# Fitting a helical minibinder to a LysM domain

The surface this binder covers is a patch of short strands and their neighbouring loops, with an exposed tryptophan on one strand and a phenylalanine, a valine and a lysine on a nearby loop. It belongs to a LysM domain-containing protein from flowering plants (Mesangiospermae), and the sequence may represent just one domain.

Target sequence: MADGAFFANQKKISPTPQCEAVYGVQAGDTCSGITQMFKLATKLFSDLNPNLVCDKLFVGQWVCTDGEFSS

Starting minibinder, 94 residues: NLSVVERVARRLRKEMNKEEAANLMVRFQMLVLKELIKAGLPDEAAKRSEEKMKELEAQGLSYKEKMIELAKLVLEMLQEKGVDVEEILDEAMQ

Predicted complex (target, then binder):
């Protein structure tokens, strides 16, 4: 009985992403390196950064590295 | 009389000091990226931004100052293609 209810109550769901921290991309960064650096789940990083294209990152691009989300 | 890009940069710098700044910065960046893709510029933006960063590193600017100068470079590229760069910021603030 706890498995489904537990996920439903795990965190407050917001209708839009709520970004709390921003990082500027540096030379040589990859999405994988950034998610490791900030200890982010890959799905969370993707959800916090809509339209981000990981093979087109550029130096000085701002990406969200902390926050919460919902759809 | 400030250029449009300089006016947008000043507004961005002001908003970056607020508690809700991160959401604005991400929304602004995603809209900028969308416009770069539409204009066929993302590879050129990446090339010029990397070169510009090397110049900015030599100047000893703070991290935030460097990010603003890089944003100005990209906004100038978009403006040269006829994009209304002030409208991008206005939309991000909605």
């Amino acid at each position: 009985m706890a498995d489904g209810a537990f996920f439903a109550n795990q965190k407050k769901i917001s209708p839009t992403p709520q970004c709390e921290a921003v990082y500027g991309v540096q030379a040589g960064d990859t999405c994988s390196g950034i998610t490791q650096m900030f200890k982010l789940a890959t799905k969370l990083f993707s959800d916090l950064n809509p339209n981000l294209v990981c093979d087109k990152l550029f130096v000085g691009q701002w990406v969200c590295t902390d926050g919460e989300f919902s759809s | 009389n400030l250029s449009v890009v300089e006016r947008v940069a000043r507004r961005l710098r002001k908003e970056m000091n607020k508690e809700e700044a991160a959401n604005l910065m991400v929304r602004f960046q995603m809209l900028v990226l969308k416009e770069l893709i539409k204009a066929g510029l993302p590879d050129e933006a990446a090339k010029r931004s990397e070169e510009k960063m090397k110049e900015l590193e030599a100047q000893g600017l703070s991290y935030k100052e460097k990010m603003i100068e890089l944003a100005k470079l990209v906004l100038e590229m978009l403006q040269e293609k006829g994009v209304d760069v002030e409208e991008i910021l206005d939309e991000a603030m909605q």

Every structure and effect described here comes from a computed model of the interface, and none is measured.

At the start, binder helix 2 lies across target C19, W62 and N51, helix 3 meets target K56, F58 and V59, and helices 1 and 4 help surround target W62. Each variant makes one or more swaps in the binder and is compared with the reference, the best design so far.

## 1. M30E/Y63L

Binder M30 rests against target P50 and N51, while binder Y63 hydrogen-bonds to the backbone of target G24. Does M30E/Y63L affect binding?

Prediction: It seems to, and binding weakens. The model cannot place the variant reliably. Leucine has no hydroxyl for that hydrogen bond, and glutamate puts charge into a packing contact, so either swap could be responsible.

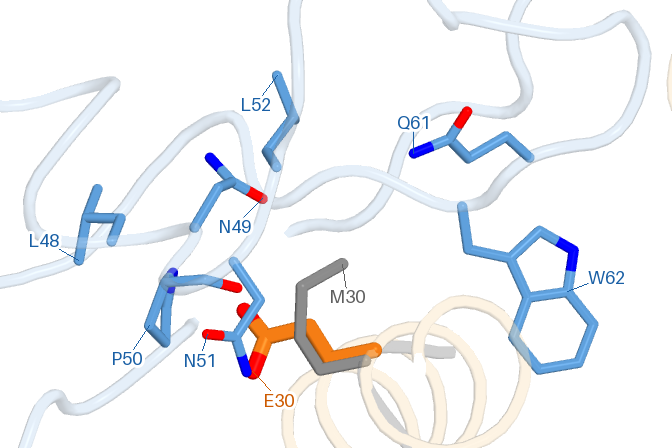
M30E overlaid on the reference pose near target P50 and N51, with the old side chain gray, the new one orange and target residues blue. In every panel, a dashed line is a polar contact in that particular model; the text follows the consensus of the predictions, so the two can differ.

## 2. Q29M/L33S

Binder Q29 touches target Q61 and W62 and hydrogen-bonds to the latter's backbone. Binder L33 only grazes target N51, L52, F58 and Q61. Does Q29M/L33S leave predicted affinity intact?

Prediction: Yes, it is about the same, and the reference stays. M29 keeps contact with target W62 but loses the hydrogen bond. Other contacts shift, and a new bond from binder S49 to the backbone of target V59 may compensate.

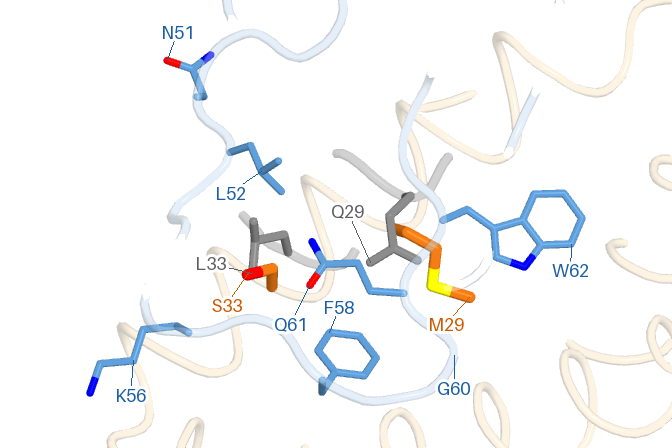
Q29M/L33S beside target N51, F58, Q61 and W62.

## 3. M25P/E57K

Binder M25, in helix 2, lies against target V22 and W62, whereas binder E57 has no lasting contact. True or false: with M25P/E57K, the binder no longer binds as well as the reference?

Prediction: True, it binds less well. No dependable pose emerges. Proline lacks the backbone NH that a helix uses for hydrogen bonding, making it the likelier culprit.

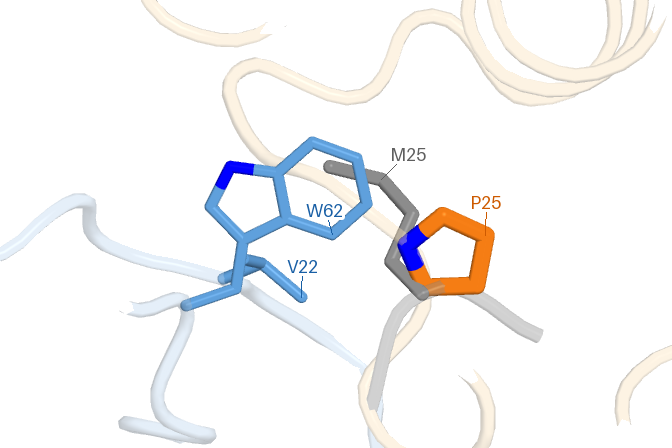
M25P overlaid on the reference pose, with target V22 and W62.

## 4. L70T

Binder L70, in helix 4, just brushes target V59 and G60. Is binding gained or reduced with L70T?

Prediction: Reduced. The binder's placement becomes uncertain. Such faint contacts explain little, but a smaller, polar threonine may loosen the binder's own packing.

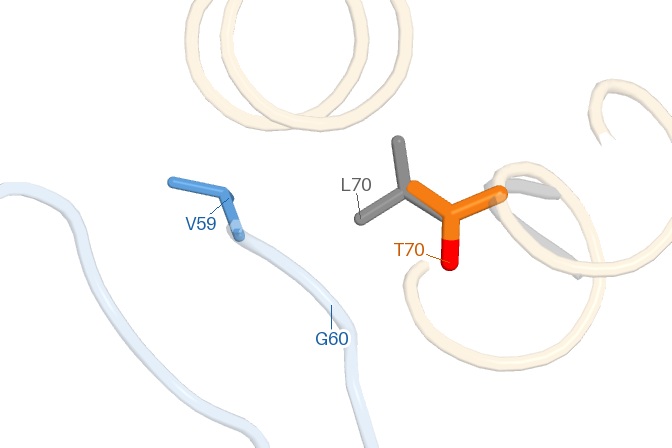
L70T overlaid on the reference pose, with target V59 and G60.

## 5. Q29M

Binder Q29, with its hydrogen bond to the backbone of target W62, now changes alone. Does Q29M sacrifice predicted binding strength?

Prediction: Yes, strength is lost. The model settles on no clear arrangement. Methionine cannot replace the amide's hydrogen bond, and comparison with variant 2 suggests that the cost depends on the surrounding binder residues.

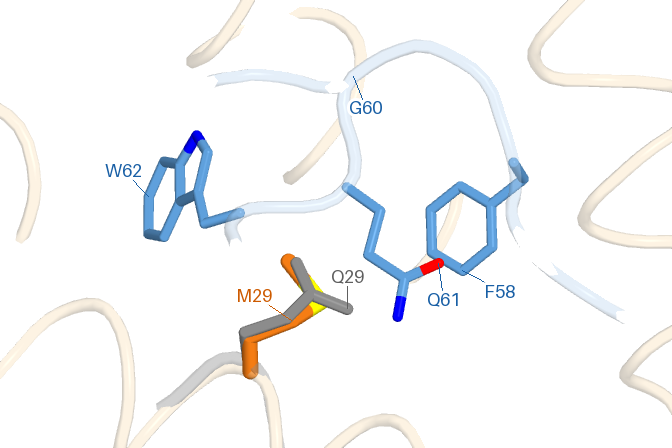
Q29M near target F58, G60, Q61 and W62.

## 6. D43P

Binder D43, early in helix 3, forms a salt bridge with target K56. What happens to binding in the D43P variant?

Prediction: It likely falls sharply. The pose is unresolved. Proline removes the charge that pairs with the lysine, and it may also distort the start of the helix.

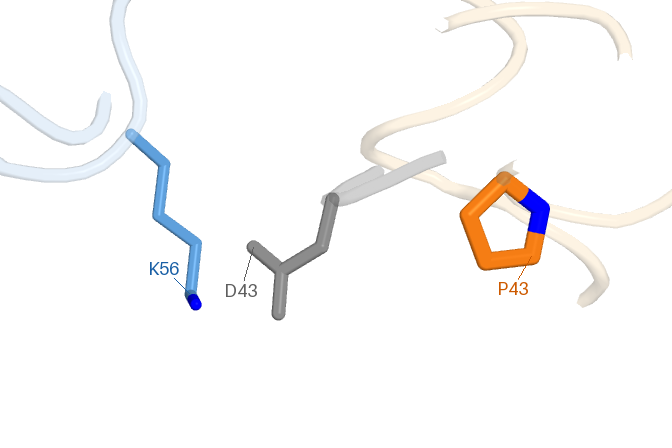
D43P overlaid on the reference pose, with target K56.

## 7. A22V

Binder A22, in helix 2, sits against target C19, E20 and A21. Does A22V affect binding?

Prediction: It seems to, and binding weakens. There is no trustworthy pose to inspect, but branched valine may be too bulky where the helix runs close to this strand.

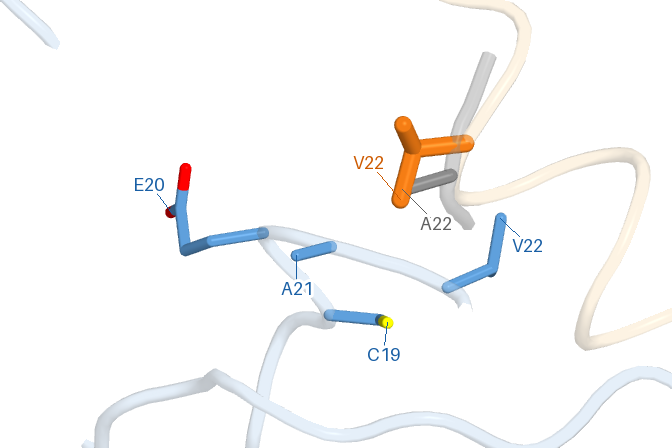
A22V against the target strand from C19 to V22.

## 8. M25S/L33Y

Binder M25 covers target V22 and W62, and binder L33 skims the region around target N51 and F58. Does M25S/L33Y leave predicted affinity intact?

Prediction: No, affinity drops steeply. The model cannot position the binder with confidence. Serine gives up hydrophobic surface and tyrosine may crowd the interface, though their effects cannot be separated.

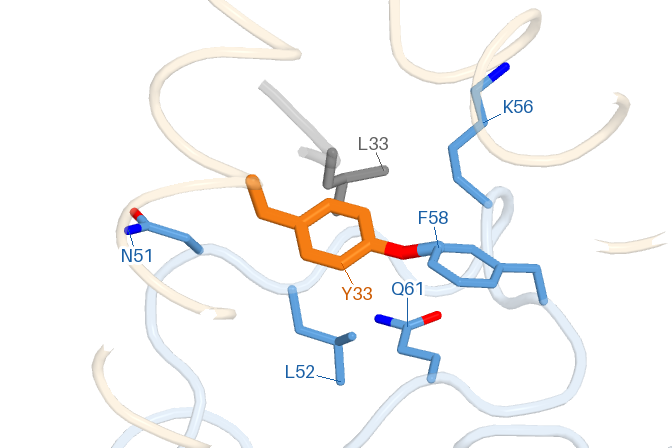
L33Y among target N51, L52, K56, F58 and Q61.

## 9. A22S

Binder A22 presents only a methyl group to target C19, E20 and A21, and serine adds a hydroxyl. True or false: with A22S, the binder no longer matches the reference?

Prediction: True, it binds less well. The placement is again uncertain. Burying a hydroxyl may be costly, and both serine and valine suit a helix less well than alanine.

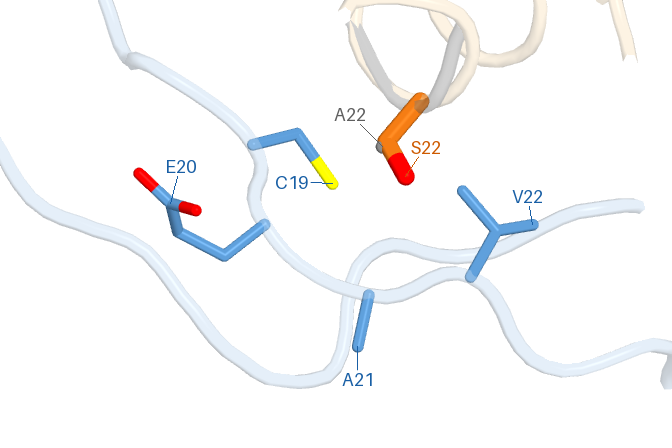
A22S beside target C19, E20, A21 and V22.

## 10. A45I

Binder A45, in helix 3, makes no consistent contact with the target. Is binding gained or reduced with A45I?

Prediction: Gained, by a wide margin, and this variant becomes the reference. I45 reaches target F58, which binder A46 no longer touches. Binder S49 gains a hydrogen bond to the backbone of target V59, and binder M30 and L33 engage target N51 more closely. The larger hydrophobic side chain probably covers the aromatic ring better and helps seat both helices.

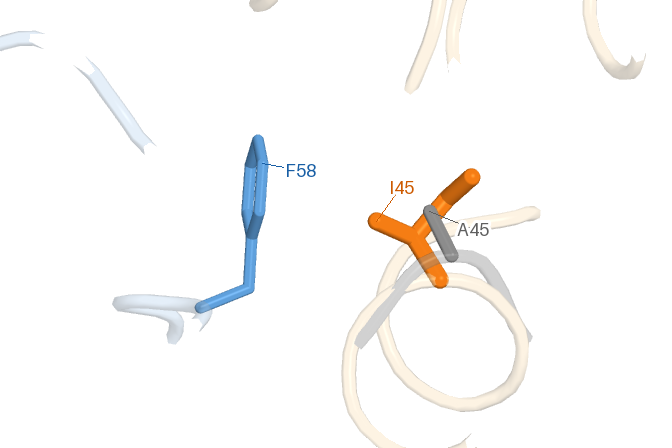
A45I next to target F58.

## 11. F28V/M30L

Binder F28 leans on target W62. Binder M30 contacts target P50 and N51, now with a backbone hydrogen bond to the latter. Does F28V/M30L sacrifice predicted binding strength?

Prediction: Yes, a great deal. V28 loses touch with the target, L30 shifts to target N49 and P50, and binder Q29 loses its hydrogen bond to target W62. Helix 2 seems to loosen at several points, and either swap could contribute.

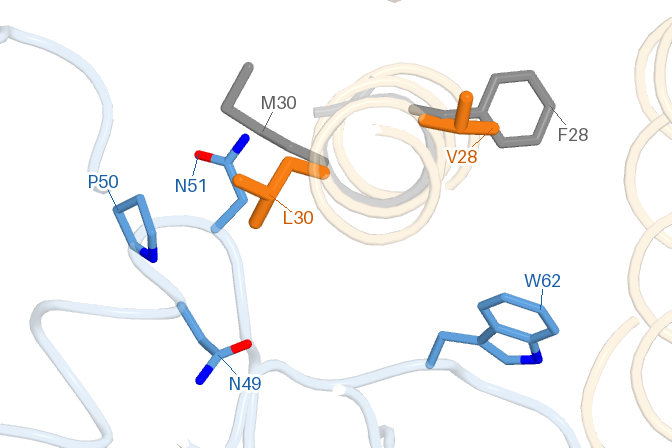
F28V/M30L with target N49, P50, N51 and W62.

## 12. M30Q/D43Y

Binder M30 lies on target P50 and N51, and binder D43 pairs with target K56. What happens to binding in the M30Q/D43Y variant?

Prediction: It likely goes far down. Q30 keeps only target P50, and Y43 offers target K56 a hydrogen bond in place of a salt bridge. Both the lost packing and the lost charge pair may matter.

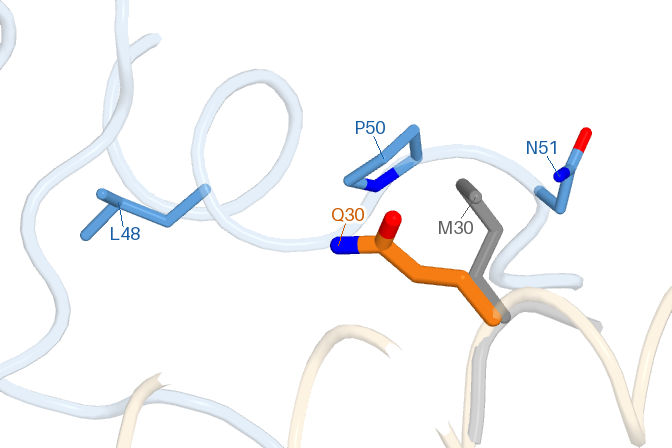
M30Q near target L48, P50 and N51.

## 13. S49V/L70I

Binder S49 touches target V59 and hydrogen-bonds to its backbone, while binder L70 now rests on target V59 and G60. Does S49V/L70I affect binding?

Prediction: It seems to, and binding weakens greatly. No reliable complex emerges. Valine lacks serine's hydroxyl, and both new side chains branch close to the backbone, which may fit poorly against this loop.

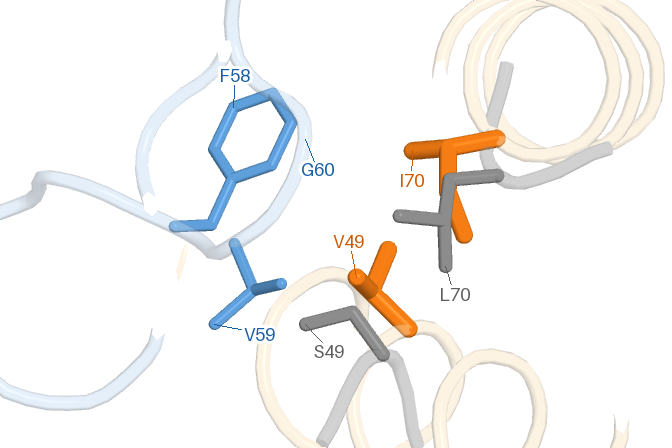
S49V/L70I beside target F58, V59 and G60.

## 14. A22L/Y63F

Binder A22 nestles against target C19 and E20, and binder Y63 bonds to the backbone of target G24. Does A22L/Y63F leave predicted affinity intact?

Prediction: No, affinity drops heavily. The model finds no convincing pose. Leucine probably crowds the strand and phenylalanine lacks the bonding hydroxyl, but the share of each is unknown.

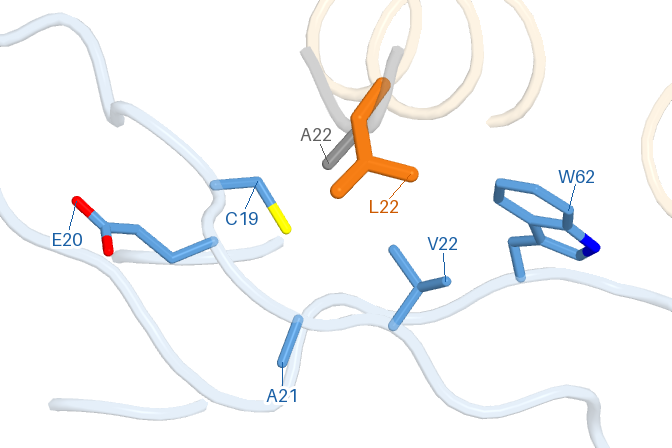
A22L with target C19 to V22 and W62.

## 15. K34R/I37E

Late in helix 2, binder K34 lightly touches target N51, and binder I37 grazes target V53. True or false: with K34R/I37E, the binder no longer binds as well as the reference?

Prediction: False, it binds better, and both swaps join A45I in the reference. R34 remains peripheral, while E37 takes over the salt bridge to target K56 from binder D43. The acid may be better placed here, although neither swap is tested alone.

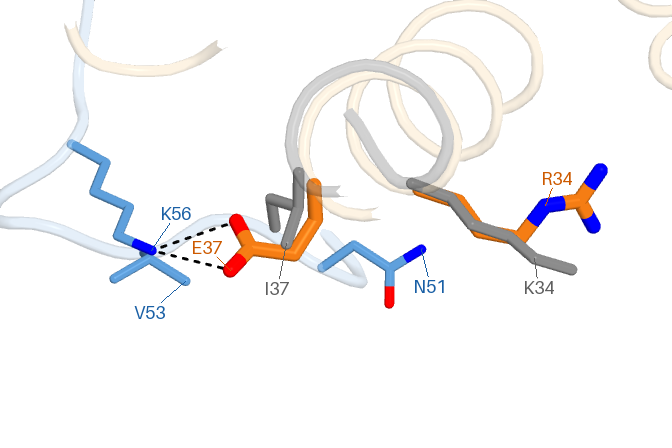
K34R/I37E with target N51, V53 and K56.

## 16. E20K/M67G

Binder E20 sits in a loop with no steady partner on the target. Binder M67, in helix 4, contacts target G24 and G60. Is binding gained or reduced with E20K/M67G?

Prediction: Gained, and both swaps are carried forward. K20 still has no partner, G67 only brushes target W62, and binder M16 regains contact with that tryptophan. Removing bulk may let the helices settle, or the charge reversal may help; the contacts do not decide it.

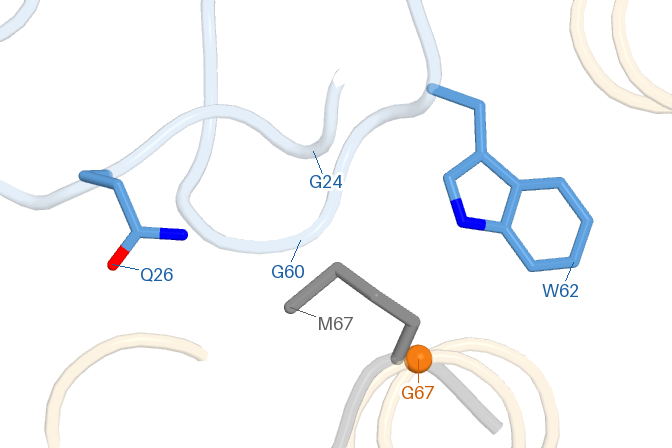
M67G near target G24, Q26, G60 and W62.

## 17. M25P

In the updated reference, binder M25 still lies against target V22 and W62. Does M25P alone sacrifice predicted binding strength?

Prediction: Yes, strength is sacrificed. P25 touches the same target residues, and binder N23 and A71 even add packing on target C19 and W62, respectively. The contacts do not explain the loss, but strain in helix 2 would fit both this result and variant 3.

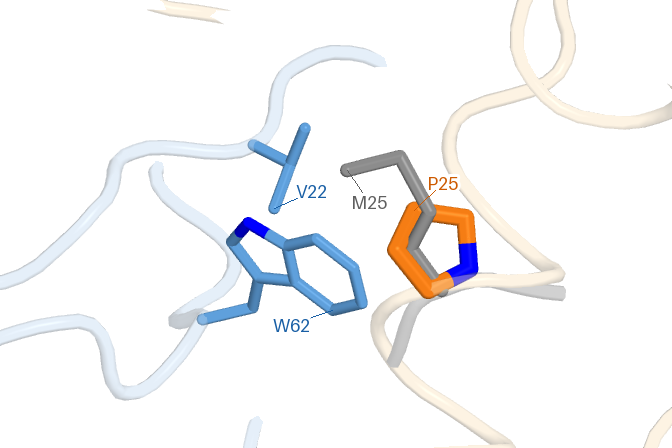
M25P beside target V22 and W62.

## 18. Q29M/E37Q

Binder Q29 hydrogen-bonds to the backbone of target W62, and binder E37 pairs with target K56. What happens to binding in the Q29M/E37Q variant?

Prediction: It likely stays put, and the reference is kept. M29 lies against target Q61 and W62 without the hydrogen bond. Q37 lets go of target K56, but binder D43 resumes the salt bridge, which may cushion the change.

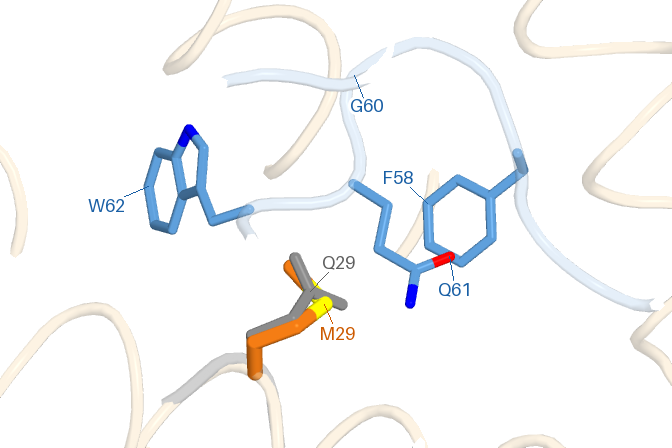
Q29M with target F58, G60, Q61 and W62.

## What this target wants from a binder

The best design is variant 16, which carries E20K/K34R/I37E/A45I/M67G. Its interface is modelled with confidence, and it is predicted to bind far better than the start.

Final sequence: NLSVVERVARRLRKEMNKEKAANLMVRFQMLVLRELEKAGLPDEIAKRSEEKMKELEAQGLSYKEKGIELAKLVLEMLQEKGVDVEEILDEAMQ

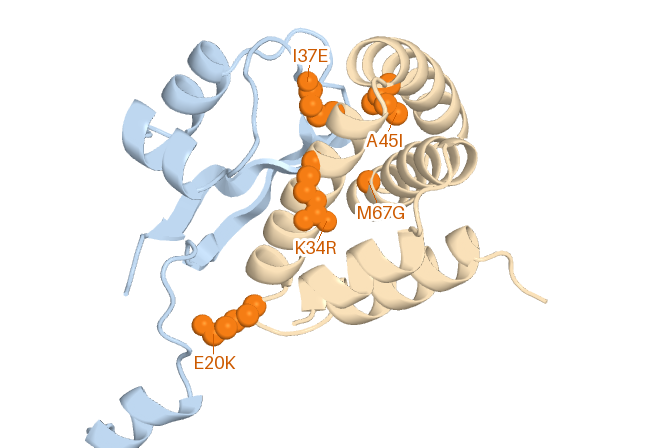
The whole final complex, with the target pale blue, the binder pale orange and the side chains that differ from the start as orange spheres.

The predictions favor hydrophobic cover for the target's exposed aromatic rings. Binder L12, M16, M25 and F28 surround target W62, while binder L36, I45 and V74 cover target F58. Isoleucine at binder position 45 gives the only gain traced to a single swap.

Around these patches, the favored design hydrogen-bonds to the target backbone through binder N23, Q29, S49 and Y63, although methionine can replace Q29 in some combinations. It keeps a small alanine at 22, a methionine at 30 and an acid within reach of target K56, at binder position 37 or 43. A large side chain at 67 appears dispensable, at least alongside E20K.

The predictions argue against proline at binder positions 25 and 43, added bulk or polarity at 22, and threonine at 70. They also disfavor replacing binder F28, M30, S49 or Y63, though that evidence comes only from paired swaps.